Mutations in a minibinder against a Micromonospora DUF4259 protein

The target, a DUF4259 domain-containing protein from Micromonospora: MGAWDDGPFDNDSAADWCGDLHDADPPARPAMVRAALTTAALDTGYLDHDDAASAIAAAAIVASQMPGGEPITSPYAPDFLLAGESLDLDDDLPQLAVEALDRVLGHDSEWRSLWGEAGVSEFPQINKLRAVLSGPPELPGQIALL

The starting design, a minibinder of 68 residues: SERERERRIRRAPLDLRIKSARKFLNSGEFSESKIRRRIARFEHHRDDFVEEGLGDIREELVRRLRAL

The site is an acidic surface of helices and loops. In the starting model, the binder's second helix lies along the target's Asp12, Asp16, Asp20 and Asp23, pairing with them through Lys34, Arg37, Arg38 and Arg41. From the first helix, Arg17 reaches the target's Asp12 and Trp4, and Lys23 reaches its Asp48 and Asp50.

All structures and binding outcomes here are computed predictions, with no measured affinity behind them. Each round mutates the baseline, meaning the best design so far, and is judged against it. Mutated residues always belong to the binder.

1. The first round puts threonine in place of Arg37 and valine in place of His45. Arg37 lies against the target's Gly19, hydrogen-bonds to His22 and forms a salt bridge with Asp23, while His45 meets the target's Trp4 and Tyr76. The pair is predicted to weaken binding greatly, and the starting design remains the baseline. The model cannot place the variant with confidence. Short, uncharged side chains probably cannot replace the lost polar contacts, although the share of each mutation is unknown.

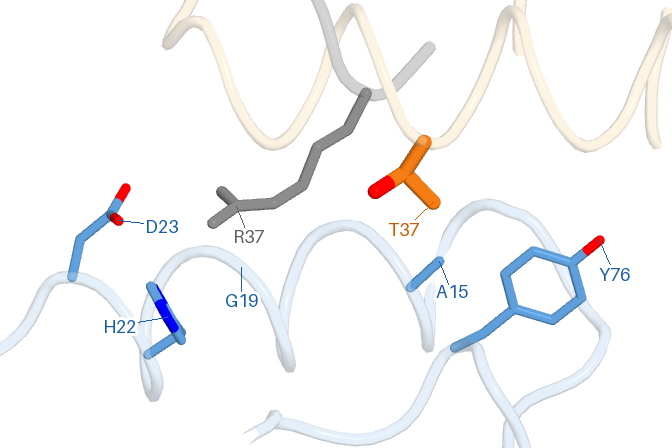
Threonine in place of Arg37 near the target's Gly19, His22 and Asp23, with the old side chain gray, the new one orange and target residues blue. Throughout, dashed lines are the polar contacts of just the one model drawn; the discussion ignores those that don't recur across predictions.

2. Leucine goes in place of Arg5, which has no steady contact, and glutamine in place of Arg17, which rests on the target's Trp4 and pairs with Asp12. This variant is less likely to bind, by the model, and is set aside. No reliable pose emerges. Glutamine can donate hydrogen bonds but cannot form a salt bridge, and the two mutations together remove positive charge from a binder facing an acidic surface; either effect could matter.

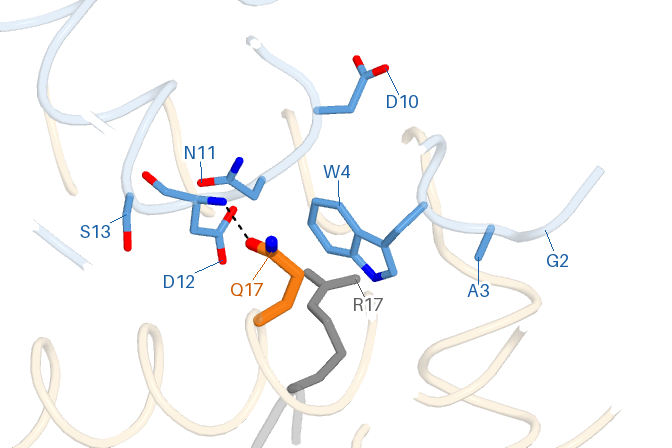
Glutamine in place of Arg17, with the target's Trp4, Asp10 and Asp12.

3. This round has arginine in place of Lys19 and aspartate in place of Glu43, two positions without a steady partner on the target. The modelled interface improves greatly, and both mutations enter the baseline. Arg19 forms a salt bridge with the target's Glu110 and leans on Leu114, whereas Asp43 makes no lasting contact. The binder also shifts, bringing its Ile9 against the target's Gly119 and letting its Arg17 hydrogen-bond to the backbone of Asp10. Arginine's longer reach and broad charged tip offer a plausible explanation, though the mutations are not tested apart.

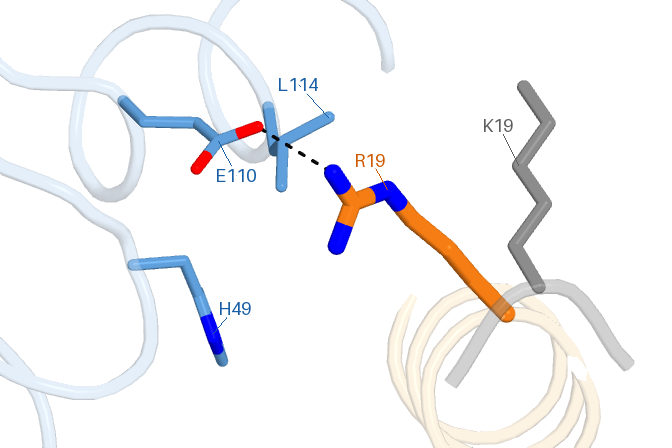
Arginine in place of Lys19, with the target's His49, Glu110 and Leu114.

4. With phenylalanine in place of Arg17, an aromatic ring takes over from a side chain that pairs with the target's Asp12 and bonds to the backbone of Asp10. The mutation is computed to be strongly unfavorable and is dropped. Phe17 packs against the target's Trp4 and Asp12, and the binder's Pro13, His45 and Phe49 pick up contacts around the target's N-terminus. Added packing apparently cannot make up for leaving a carboxylate beside a nonpolar ring instead of a positive charge.

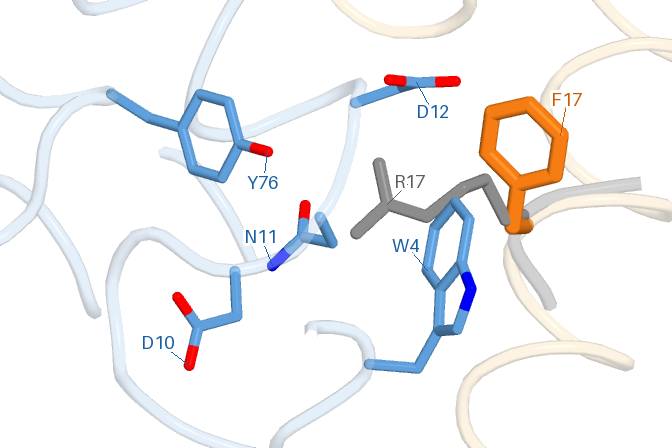
Phenylalanine in place of Arg17, with the target's Trp4, Asp10 and Asp12.

5. Alanine in place of Arg37 tests, on its own, the residue that spans the target's Gly19, His22 and Asp23. Predicted binding weakens sharply, so the arginine stays. The binder moves, and Ala37 only grazes the target's Ala15 and Tyr76. The first helix finds new contacts with the target's His49 and Asp12 but loses others with Gly119, Trp115 and Asp10. Such distant effects suggest that Arg37 helps set the position of the whole binder.

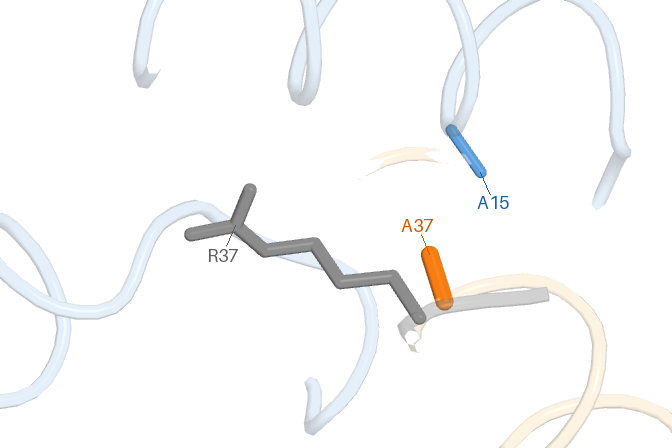
Alanine in place of Arg37, with the old binder laid onto the new pose and the target's Ala15 drawn.

6. Lysine in place of Asp47 reverses the charge at a position with no steady target contact. Predicted binding is essentially unchanged, and the baseline keeps its aspartate. Lys47 finds no partner either, and the binder's Arg38 loses its salt bridge to the target's Asp12. Extra positive charge seems to bring little by itself, even against an acidic target, when no carboxylate is engaged.

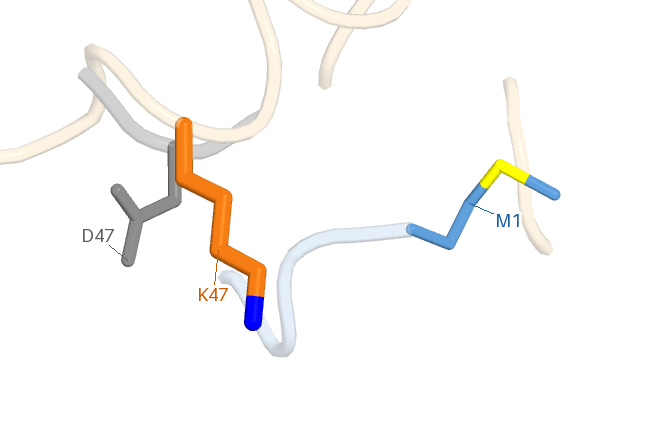
Lysine in place of Asp47, with the target's Met1.

7. Next come glutamine in place of Leu16 and lysine in place of Arg37. The leucine packs against the target's Leu114 and Trp115, and the arginine holds Gly19, His22 and Asp23. By the model, the variant is far less likely to bind, and neither mutation is kept. Its position on the target is uncertain. Glutamine brings a polar amide to a hydrophobic patch, while lysine keeps the charge but lacks arginine's flat, multiply hydrogen-bonding tip. Either could be responsible.

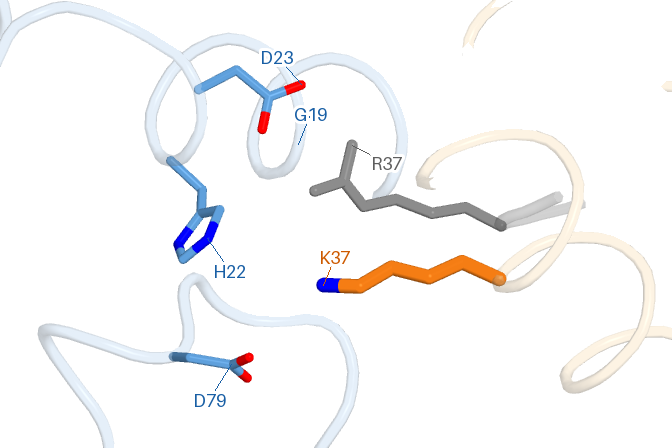
Lysine in place of Arg37, with the target's Gly19, His22, Asp23 and Asp79.

8. Serine goes in place of Arg5, which in the present baseline hydrogen-bonds to the backbone of the target's Gly119. This is predicted to impair binding severely, and the baseline stands. Ser5 makes no steady contact; the binder's Ile9 also leaves Gly119, and its Arg17 loses the bond to the target's Asp10. The long, charged arginine probably helps hold the start of the first helix against the target's loop, which a serine is too short to reach.

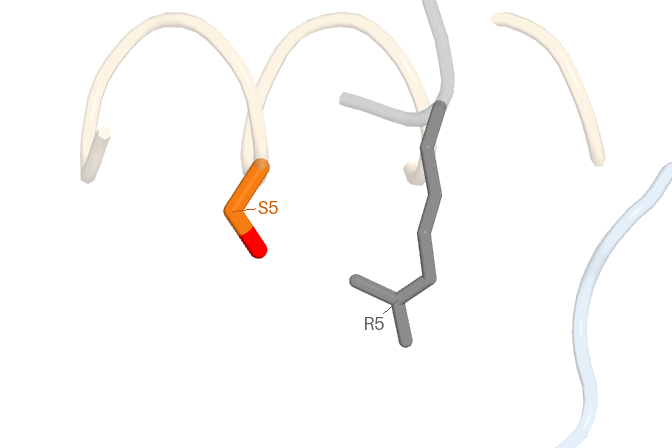
Serine in place of Arg5, with the old binder laid onto the new pose and no target residue near enough to be drawn.

9. The mutations are methionine in place of Ile9, which sits against the target's Gly119 and Val120, and phenylalanine in place of Leu14, which has no steady contact. The modelled interface deteriorates markedly, and both are discarded. In a shifted pose, Met9 just brushes Val120, Phe14 stays out of contact, and the binder's Leu16 meets the target's His49. Compact, branched isoleucine may fit this loop better than flexible methionine, but an indirect effect of Phe14 cannot be excluded.

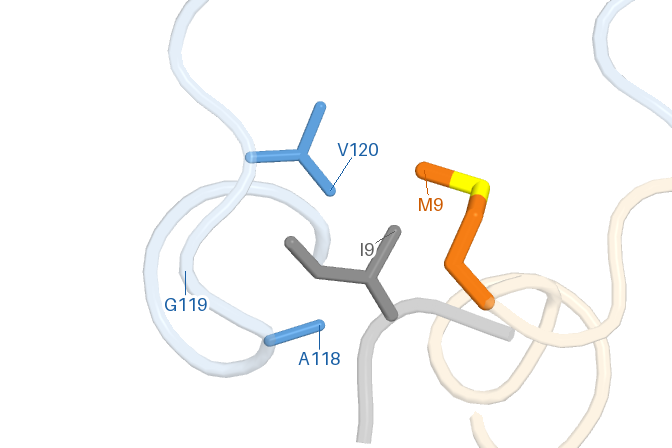
Methionine in place of Ile9, with the target's Ala118, Gly119 and Val120.

10. This round combines glutamate in place of Ala12 with glycine in place of Lys23. Ala12 touches the target's Trp115, and Lys23 forms salt bridges with its Asp48 and Asp50. The combination is computed to be highly unfavorable, leaving the baseline as it is. No dependable pose is found. Glutamate would set a negative charge against a nonpolar patch on an acidic protein, and glycine both removes the salt bridges and tends to destabilize helices, so there are several likely causes.

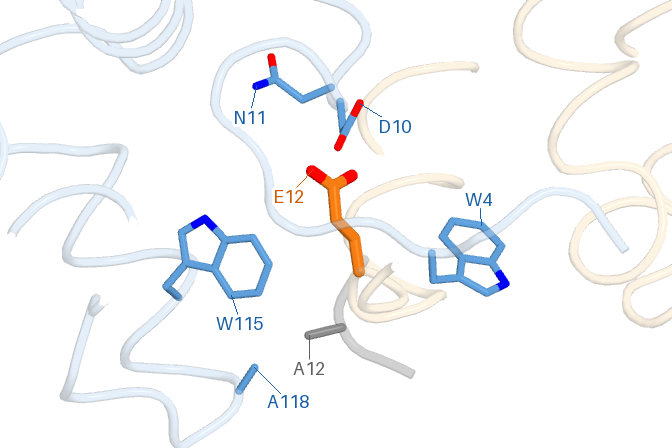
Glutamate in place of Ala12, laid onto the earlier pose, with the target's Trp4, Asp10, Trp115 and Ala118.

11. Leucine in place of Ala12, again beside the target's Trp115, is paired with aspartate in place of His44, which only skims the target's Tyr76. Together they are predicted to strengthen binding, and the variant becomes the baseline. Leu12 spreads across the target's Leu114, Trp115 and Ala118, and Asp44 hydrogen-bonds to Tyr76. The binder's Leu16 leaves that hydrophobic patch for the target's His49, while its Ile9 loses Gly119 and its Ser20 settles on the target's Asp12. Fuller nonpolar packing and an acceptor for the tyrosine hydroxyl could each contribute.

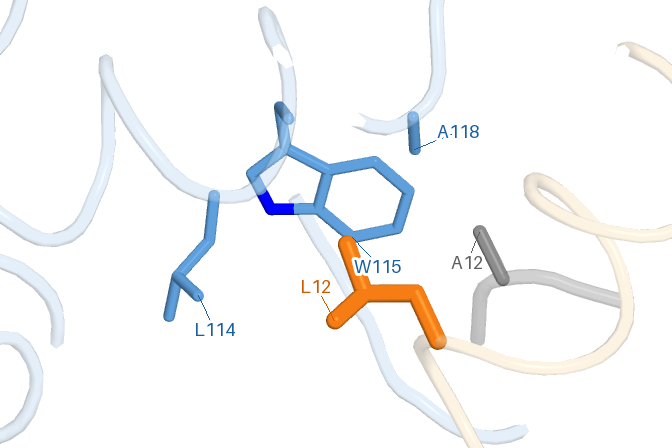
Leucine in place of Ala12, with the target's Leu114, Trp115 and Ala118.

12. Tyrosine goes in place of Ser20, which rests on the target's Asp12, and histidine in place of Lys23, which pairs with its Asp50. The model makes this design much less likely to bind, and it goes no further. Tyr20 packs and hydrogen-bonds with the target's His49, but His23 has no steady partner. The pose shifts, and the binder's Arg5 and Arg8 lose contacts with the target's Gly119 and Glu117. The bulky ring may displace the helix, and a mostly neutral histidine is a poor substitute in a salt bridge.

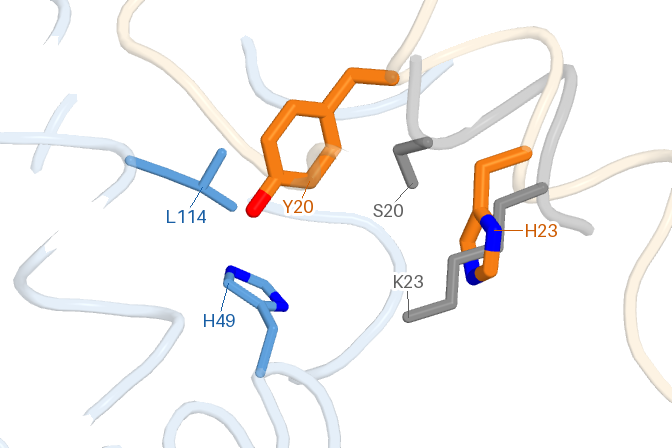
Tyrosine in place of Ser20 and histidine in place of Lys23, with the old binder laid onto the new pose and the target's His49 and Leu114 drawn.

13. Lysine in place of Arg17 alters the side chain that now lies on the target's Ala3 and Trp4 and pairs with Asp12. The binding prediction hardly moves, and Arg17 is retained. Lys17 is only loosely in touch with Asp12, and some packing is lost elsewhere, but the binder's Arg38 regains its salt bridge to that aspartate. Set beside the glutamine and phenylalanine variants, this suggests that positive charge near the target's Asp12 matters more than the exact side chain.

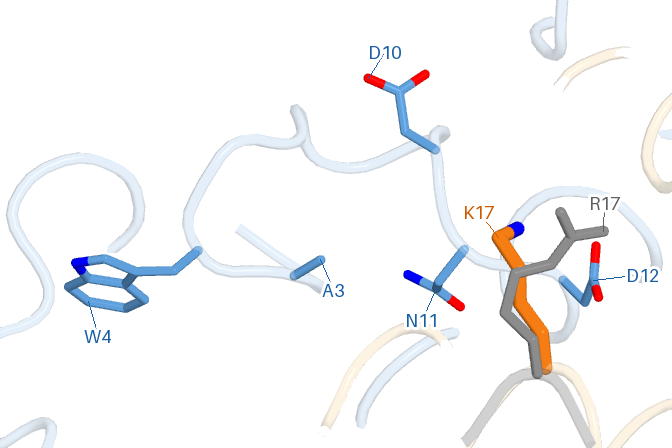
Lysine in place of Arg17, with the target's Ala3, Trp4 and Asp12.

14. Two neighbors change, with lysine in place of Arg37 and glutamine in place of Arg38. The former arginine engages the target's Gly19, His22 and Asp23, and the latter pairs with Asp16. A large loss of binding is predicted, and both arginines stay. The model gives no trustworthy placement. Every variant lacking Arg37 has fared badly, although here, as in round 7, lysine comes with a second mutation, and losing the charge opposite Asp16 may add to the damage.

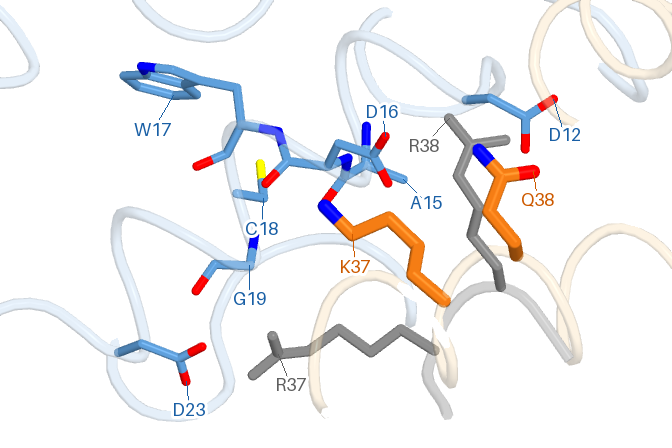
Lysine in place of Arg37 and glutamine in place of Arg38, laid onto the earlier pose, with the target's Asp12, Asp16, Gly19 and Asp23.

15. The round puts lysine in place of both Arg19 and Arg38, the partners of the target's Glu110 and Asp16 respectively. The exchange is predicted to impair binding and is not adopted. Both salt bridges survive, so the contacts do not explain the result. Arginine can hold a carboxylate with paired hydrogen bonds, which may matter at one or both positions and would agree with round 3.

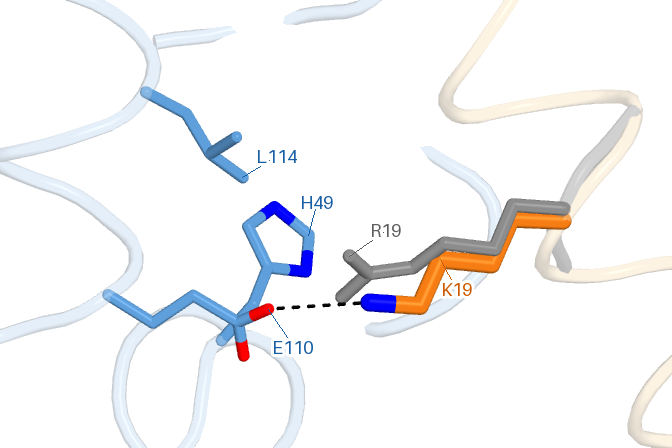
Lysine in place of Arg19, with the target's His49, Glu110 and Leu114.

16. Methionine in place of Ile9 is now combined with alanine in place of Leu12. Ile9 touches the target's Ala118 and Val120, and Leu12 covers Leu114, Trp115 and Ala118. The modelled interface deteriorates greatly, and the baseline is unchanged. Met9 keeps only Val120, and Ala12 only Ala118. The binder's Leu16 returns to the target's Leu114 and Trp115, but its Arg5 and Arg8 lose contacts with Gly119 and Glu117. Poorer nonpolar packing probably loosens this end of the helix, in line with rounds 9 and 11.

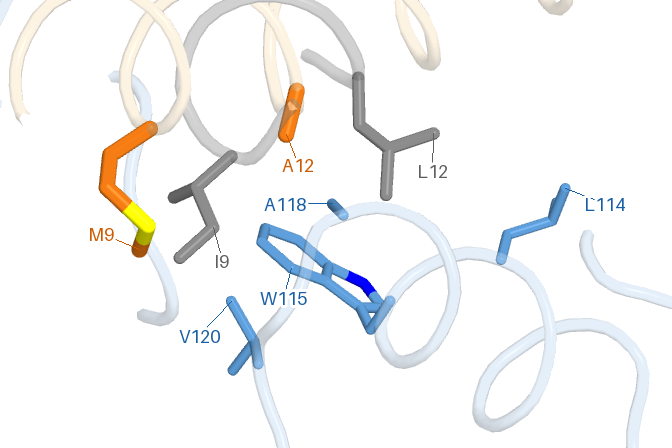
Alanine in place of Leu12 and methionine in place of Ile9, with the target's Leu114, Trp115, Ala118 and Val120.

17. Lysine goes in place of Arg8, which bonds to the backbone of the target's Glu117 and lies on Ala118, and serine in place of Asp44, the hydrogen-bond partner of the target's Tyr76. These mutations are computed to be unfavorable and are left behind. Lys8 keeps the packing without the backbone bond, Ser44 scarcely reaches Tyr76, and the binder's Arg5 loses its bond to the target's Gly119. The lost hydrogen bonds are a likely cause, though their separate weights are unknown.

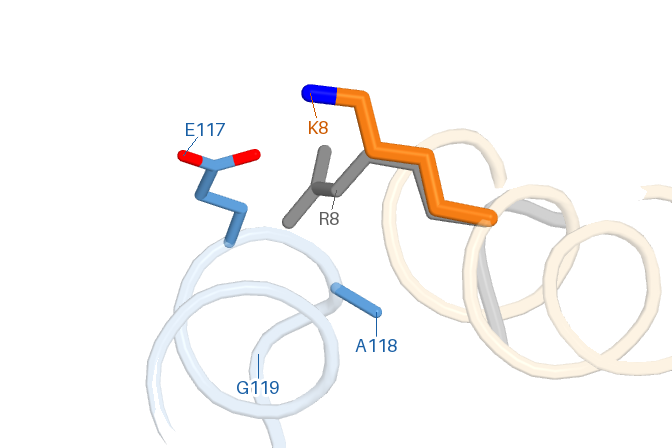
Lysine in place of Arg8, with the target's Glu117, Ala118 and Gly119.

18. Lysine in place of Pro13 changes a residue of the first helix that packs against the target's Ala3 and Trp115. The mutation is predicted to improve binding and joins the baseline. Lys13 keeps the contact with Trp115 and adds salt bridges to the target's Asp5 and Asp6. The binder's Arg8 moves its backbone bond from Glu117 to Ala118, and its Arg5 still rests on Gly119 without bonding to it. Lysine probably suits the spot because its hydrocarbon stem can lie on the tryptophan while its charged tip reaches the acidic loop; removing proline may also ease the helix.

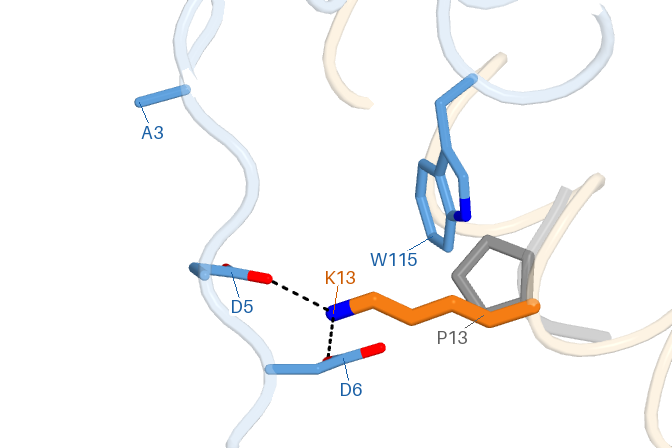
Lysine in place of Pro13, with the target's Ala3, Asp5, Asp6 and Trp115.

The best design overall is the baseline after round 18: SERERERRIRRLKLDLRIRSARKFLNSGEFSESKIRRRIARFDDHRDDFVEEGLGDIREELVRRLRAL

It carries Leu12, Lys13, Arg19, Asp43 and Asp44. Its interface is modelled with confidence, and it is predicted to bind far better than the starting design.

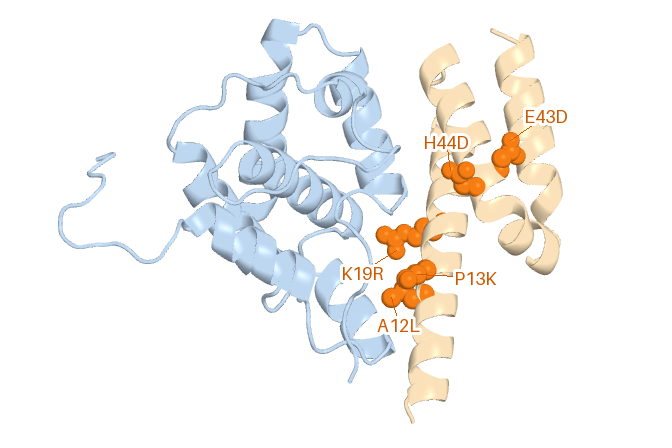
The final complex, with the target pale blue, the binder pale orange and the side chains that differ from the start shown as orange spheres.

Against this target, the predictions favor positive side chains placed directly opposite carboxylates. On the binder's second helix, Arg37 at the target's Asp23 is the best-supported anchor. Lys34, Arg38 and Arg41 cover the target's Asp20, Asp16 and Asp12, although Lys34 and Arg41 are never mutated. On the first helix, the model favors lysine at 13 for the target's Asp5 and Asp6, arginine or lysine at 17 for Asp12, arginine at 19 for Glu110, and lysine at 23 for Asp50.

Around these charges, the predictions favor leucine at binder position 12 on the target's Leu114, Trp115 and Ala118, isoleucine at 9 on Val120, arginines at 5 and 8 along Ala118 and Gly119, and aspartate at 44 for Tyr76. Many of these preferences rest on paired mutations and are correspondingly tentative. The predictions argue against shortening Arg5 or Arg37, or trading the charge at 17 for an aromatic ring. Less directly, they disfavor bulk at 20, polar residues at 12 and 16, and treating lysine as a general substitute for arginine. Added charge without a partner, as at position 47, brings no predicted gain.